Designing a nanobody against a Gp15 family bacteriophage protein

The target is a Gp15 family bacteriophage protein from Lactobacillaceae: MFRLYEDLPDSVAVGGTMYHLNLDFANVLLAFDALQDKEMTSHDRLETALMLMAGEDLPDLEDWPDLWDAITGVLRAEDVHAVEYDQNGDPMPQHIQQRKPDFDFGQDAQLIYAAFWQTYGLDLFEQRGQMHWYKFQSLLAGLPDDTKFSRVRQIRGTKLSDIKDKKERAEMAKLKREVALVAVEDGEEEGGDAYGS

The starting nanobody, numbered sequentially along its chain, is: QVQLVESGGGVVQAGGSLRLSCAASGSIVWMADMAWYRQAPGNVRRLVAAIDSLLNRYNYEDSVRGRFTISRDNAENTVSLQMNSLKPEDTAIYYCNVEVIRDGSSRDEISWGQGTQVTVSS

All structures and binding outcomes here come from computation, not measurement.

Problem. In the starting binder, L54 packs against target L35, S42 and L46, E99 forms a salt bridge with target R45, and D108 hydrogen-bonds to target S42 and H43. Do L54K, E99K and D108N make the predicted association less stable?

Solution. Yes, much less stable, with no reliable pose. Burying a lysine and placing another beside target R45 are both plausible causes. The starting design remains the template.

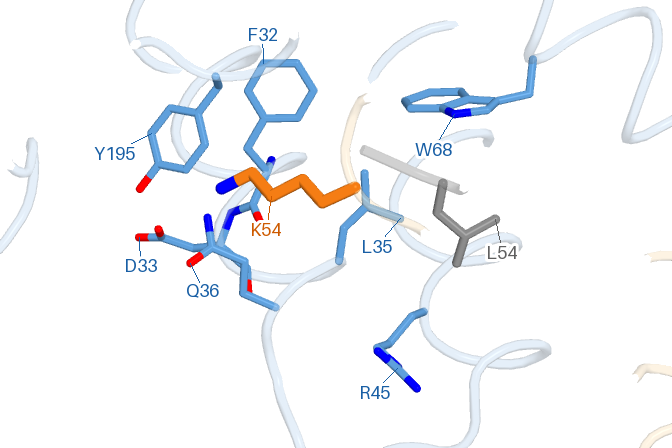
L54K, overlaid on the earlier pose near target L35, R45 and W68, with the old side chain gray, the new one orange and target residues blue. These views use one predicted model apiece and draw its polar contacts as dashes; the text counts only contacts that most of the models share.

Problem. Binder V29 touches target L61 and P65, L55 touches target F32, L35 and Q36, and N56 touches target R76. Are V29I, L55W and N56Y bad news for binding?

Solution. Yes, predicted binding suffers. I29 keeps its contacts and Y56 adds a hydrogen bond to target D69, but W55 loses target F32, perhaps because its ring fits poorly.

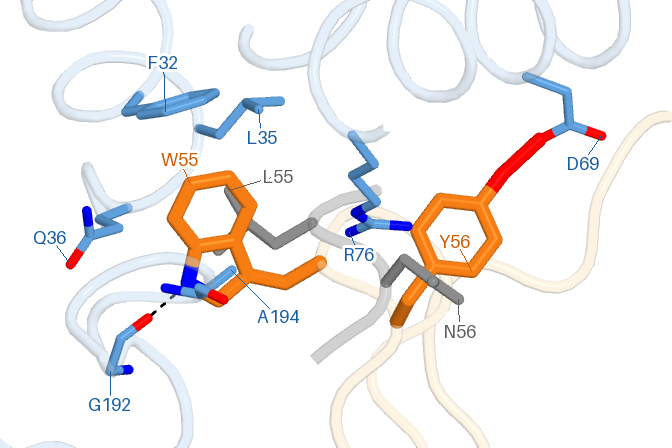
L55W and N56Y with target F32, L35, Q36, D69 and R76.

Problem. Besides L55, this step alters binder Y58, which rests on target H95, and E99, the partner of target S42 and R45. Are L55N, Y58H and E99S predicted to improve on the template?

Solution. No, they are a long step backward, leaving no trustworthy pose. Lost hydrophobic packing and a lost salt bridge could each contribute.

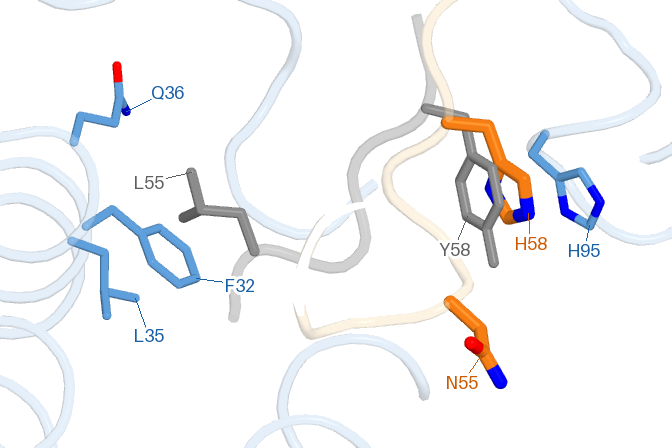
L55N and Y58H, overlaid on the earlier pose near target F32, L35, Q36 and H95.

Problem. Binder L54 sits against target L35 and L46, Y58 meets target H95, and R102 grazes target L61. Do L54Q, Y58F and R102Y improve, impair or maintain binding?

Solution. They likely impair it severely, and no convincing pose emerges. A polar amide may suit those leucines poorly, though this step does not isolate it.

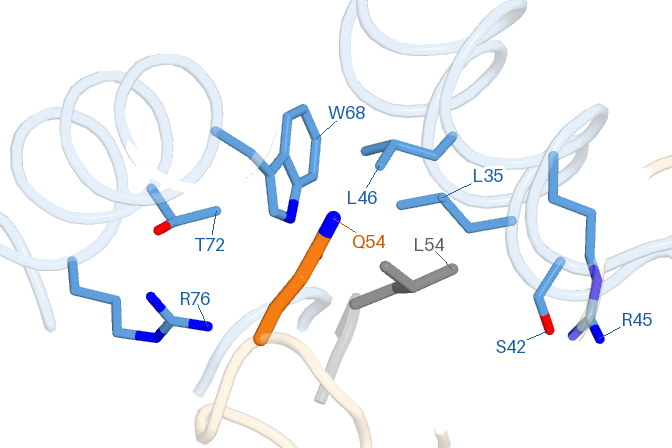
L54Q, overlaid on the earlier pose near target L35, S42, L46 and W68.

Problem. Binder L54 packs on target L35, S42 and L46, and its backbone hydrogen-bonds to target W68. With L54F alone, does binding drop?

Solution. No, predicted binding climbs, and this becomes the template. F54 keeps the same partners, while the pose shifts and binder W30 leaves target L46. The larger ring probably fills this hydrophobic site better.

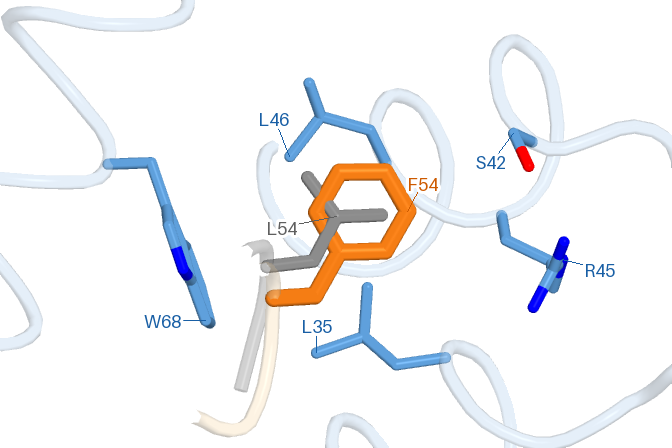
L54F with target L35, S42, R45, L46 and W68.

Problem. Binder W30 packs on target P65 and W68, D103 brushes target L61, and S106 touches target H43. Do W30Y, D103R and S106T destabilize the association?

Solution. No, the modelled association becomes more stable, and all three enter the template. In a shifted pose, Y30 keeps only target P65, R103 forms a salt bridge with target E62, and T106 adds a backbone hydrogen bond to target T41. Swapping an acid for a base near E62 plausibly helps, but the credit cannot be divided.

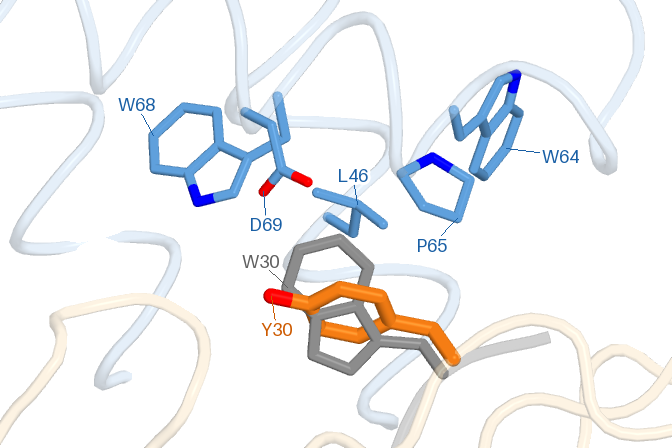
W30Y with target L46, P65 and W68.

Problem. Binder Y30 lies on target P65, L55 on target F32, L35 and Q36, and I101 on target S42, H43 and L46. Are Y30K, L55F and I101Q bad news?

Solution. Yes, predicted binding suffers badly, with no dependable pose. Two packing residues turn polar and the third grows, so any of them could be responsible.

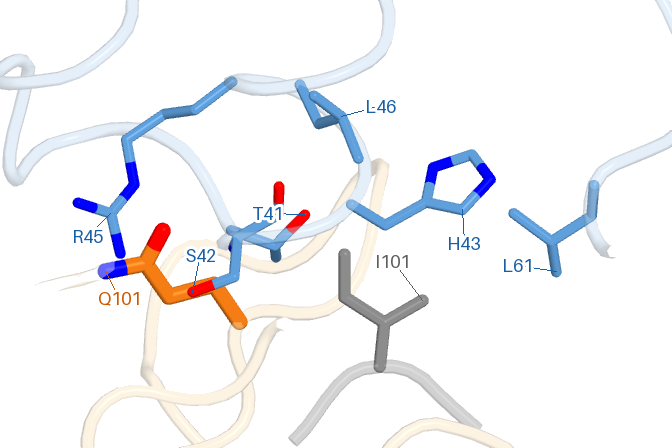
I101Q, overlaid on the earlier pose near target S42, H43, L46 and L61.

Problem. Binder Y30 touches target P65, N56 now has no steady partner, and S105 skims target H43. Would Y30R, N56K and S105G be an improvement?

Solution. No, the prediction is a major setback. R30 retains target P65, and salt bridges join binder K56 to target D69 and binder D52 to target K38. However, the pose moves, and the binder loses its hydrogen bonds to target T41 and Q98. The new charge pairs apparently fail to compensate.

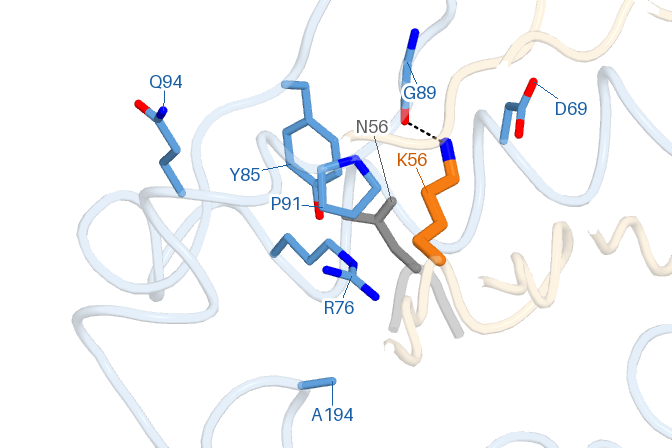
N56K with target D69, R76 and Q94.

Problem. Binder S53 has no steady contact with the target. Does S53L improve, impair or maintain binding?

Solution. It likely impairs binding greatly. L53 finds no partner either, but the pose shifts and target L46 trades binder I101 for Y30. The effect seems indirect, perhaps through the shape of the CDR2 loop.

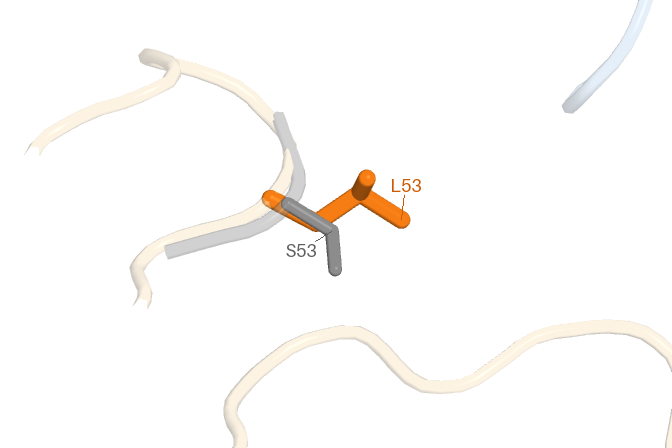
S53L, with no target residue close enough to draw.

Problem. Binder L55 packs beside target F32, I101 beside target H43 and L46, and R103 pairs with target E62. Does binding drop with L55R, I101P and R103K?

Solution. Yes, predicted binding drops steeply, and no pose is reliable. Lysine preserves the charge, so suspicion falls more on arginine at a hydrophobic patch and proline constraining CDR3.

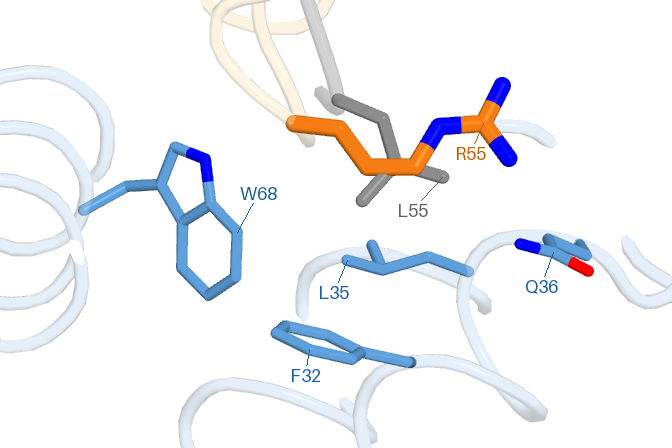
L55R with target F32, L35, Q36 and W68.

Problem. Binder D33 now only grazes target R45, R57 hydrogen-bonds to target Q36, and E109 has no steady partner. Do D33Y, R57F and E109H make the association less stable?

Solution. No, predicted stability rises, and all three join the template. Y33 merely brushes target D186, F57 and H109 make no lasting contact, and binder E99 loses its salt bridge to target R45. The contacts do not explain this gain.

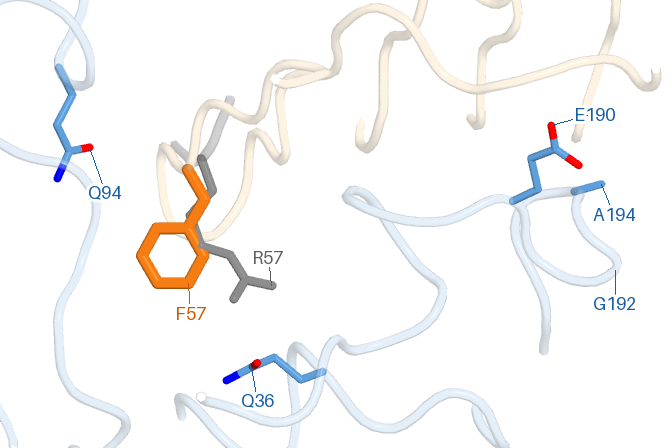
R57F with target Q36, Q94 and E190.

Problem. Binder F54 packs on target L35, S42, R45 and L46, Y58 on target H95, and T106 contacts target T41 and H43. Are F54A, Y58H and T106L bad news?

Solution. Yes, very bad news in the prediction, with no credible pose. Alanine probably leaves the site at 54 underfilled, although the other replacements may share the blame.

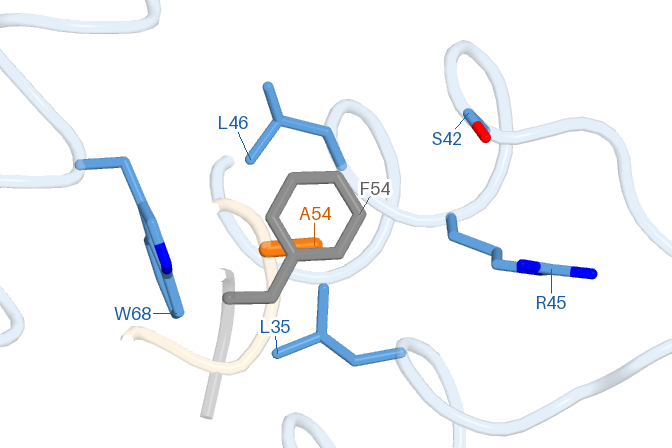
F54A with target L35, S42, R45, L46 and W68.

Problem. Binder Y30 rests on target P65, while Y33 and N56 lightly touch target D186 and R76, respectively. Do Y30H, Y33S and N56T improve on the template?

Solution. No, they are predicted to fall far behind, without a secure pose. Y30 had the firmest contact of the three, making its loss a reasonable but untested explanation.

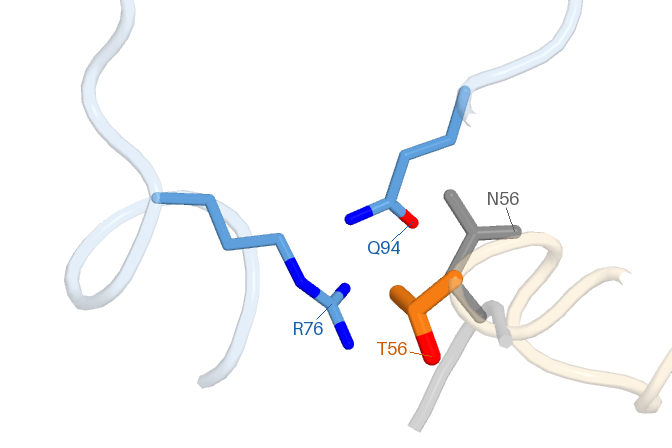
N56T, overlaid on the earlier pose near target R76 and Q94.

Problem. Binder R103 pairs with target E62, while R102 and S105 skim target L61 and H43, respectively. Do R102W, R103E and S105Q improve, impair or maintain binding?

Solution. They likely impair it. W102 still only grazes the target, E103 and Q105 have no steady partners, and the shifted pose pulls binder T106 off target T41 and H43. Repulsion between E103 and target E62 would fit this result.

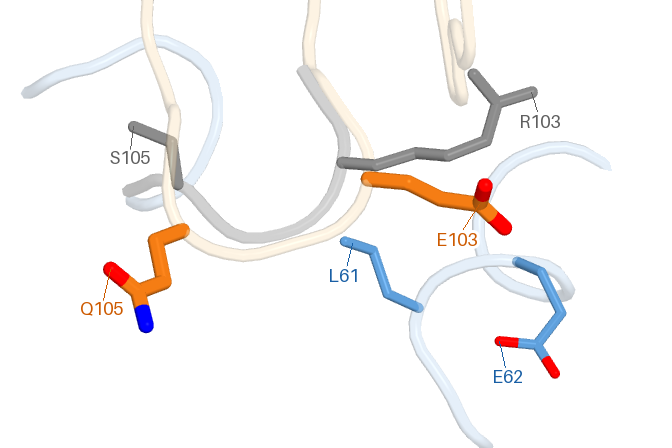
R103E and S105Q with target L61 and E62.

Problem. Binder Y33 makes only glancing contact with target D186. Does binding drop with Y33N?

Solution. No, predicted binding holds about steady, and the template keeps Y33. N33 brushes target K38, while target R45 regains its salt bridge with binder E99 and loses contact with F54. An aromatic ring seems unnecessary at 33.

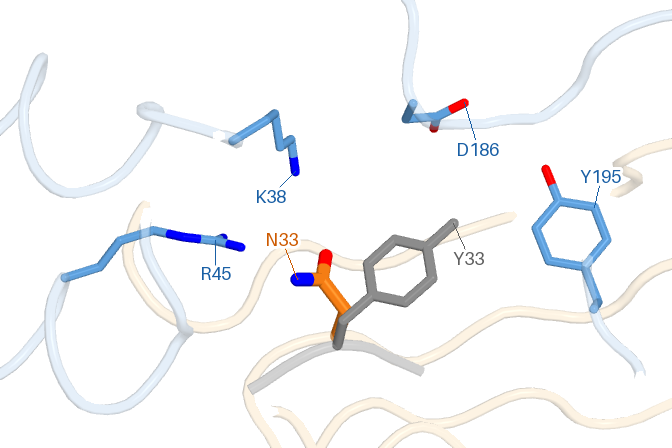
Y33N with target K38, R45 and D186.

Problem. In the current template, binder S53 still has no steady partner. Does S53L make the association less stable here?

Solution. Yes, the modelled association is far less stable. L53 again lacks steady contacts and the pose shifts, although binder N56 gains target R76 and Y58 gains target Q98. The contacts do not account for the loss, but its recurrence suggests that the loop tolerates leucine poorly here.

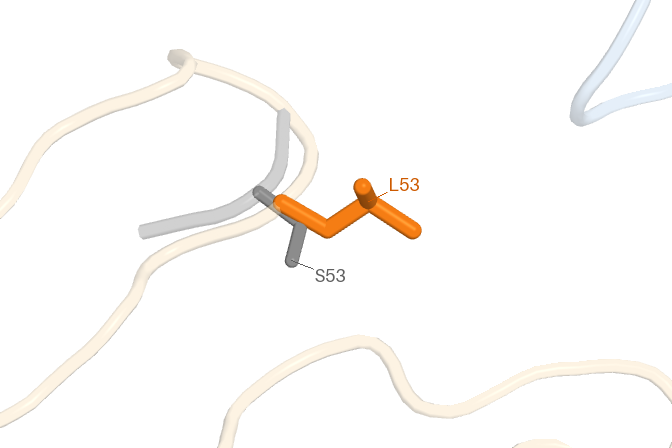
S53L, with no target residue near enough to show.

Problem. Binder L55 touches target F32, L35 and Q36, I101 touches target S42, H43, L46 and L61, and T106 touches target T41 and H43. Are L55V, I101L and T106Y bad news?

Solution. Yes, predicted binding suffers heavily. The pose shifts, V55 loses target Q36, and L101 loses target S42 and L46, while Y106 keeps its partners. Side-chain shape probably matters here as well as hydrophobicity.

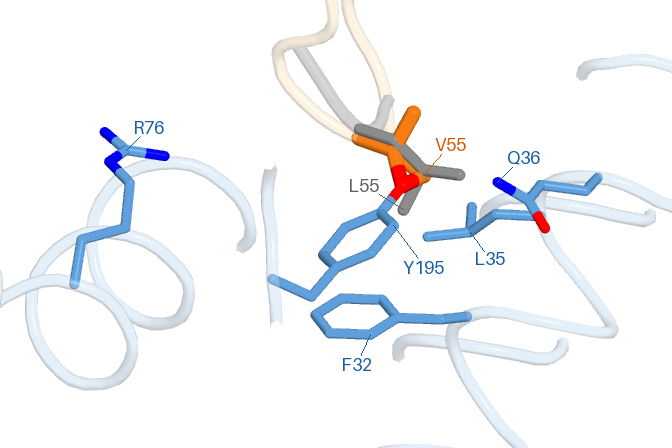
L55V with target F32, L35 and Q36.

The best design carries W30Y, D33Y, L54F, R57F, D103R, S106T and E109H. It is predicted to bind far better than the start, with a confidently modelled interface: QVQLVESGGGVVQAGGSLRLSCAASGSIVYMAYMAWYRQAPGNVRRLVAAIDSFLNFYNYEDSVRGRFTISRDNAENTVSLQMNSLKPEDTAIYYCNVEVIRRGSTRDHISWGQGTQVTVSS

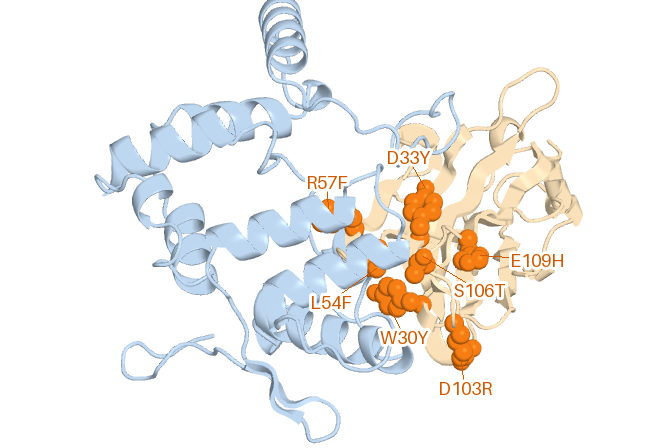
The final complex, with the target pale blue, the binder pale orange and side chains that differ from the start as orange spheres.

The predictions favor close hydrophobic packing at the center of this interface. Binder 54 does well with phenylalanine against target L35 and L46, the only gain traced to a single replacement. Leucine at 55 suits target F32, L35 and Q36, and isoleucine at 101 suits target S42, H43, L46 and L61. Binder V29 and Y30 cover target P65, while Y58 and Y60 meet target H95.

Around this core, the favored design pairs binder R103 with target E62 and binder D62 with target K100, and anchors E99, T106 and D108 to target T41 and S42 through hydrogen bonds. Position 33 accepts tyrosine or asparagine.

The predictions argue most directly against leucine at 53. On evidence from combined replacements, they also discourage small or polar residues at 54, substitutes for L55 or I101, basic residues or histidine at 30, and an acid at 103.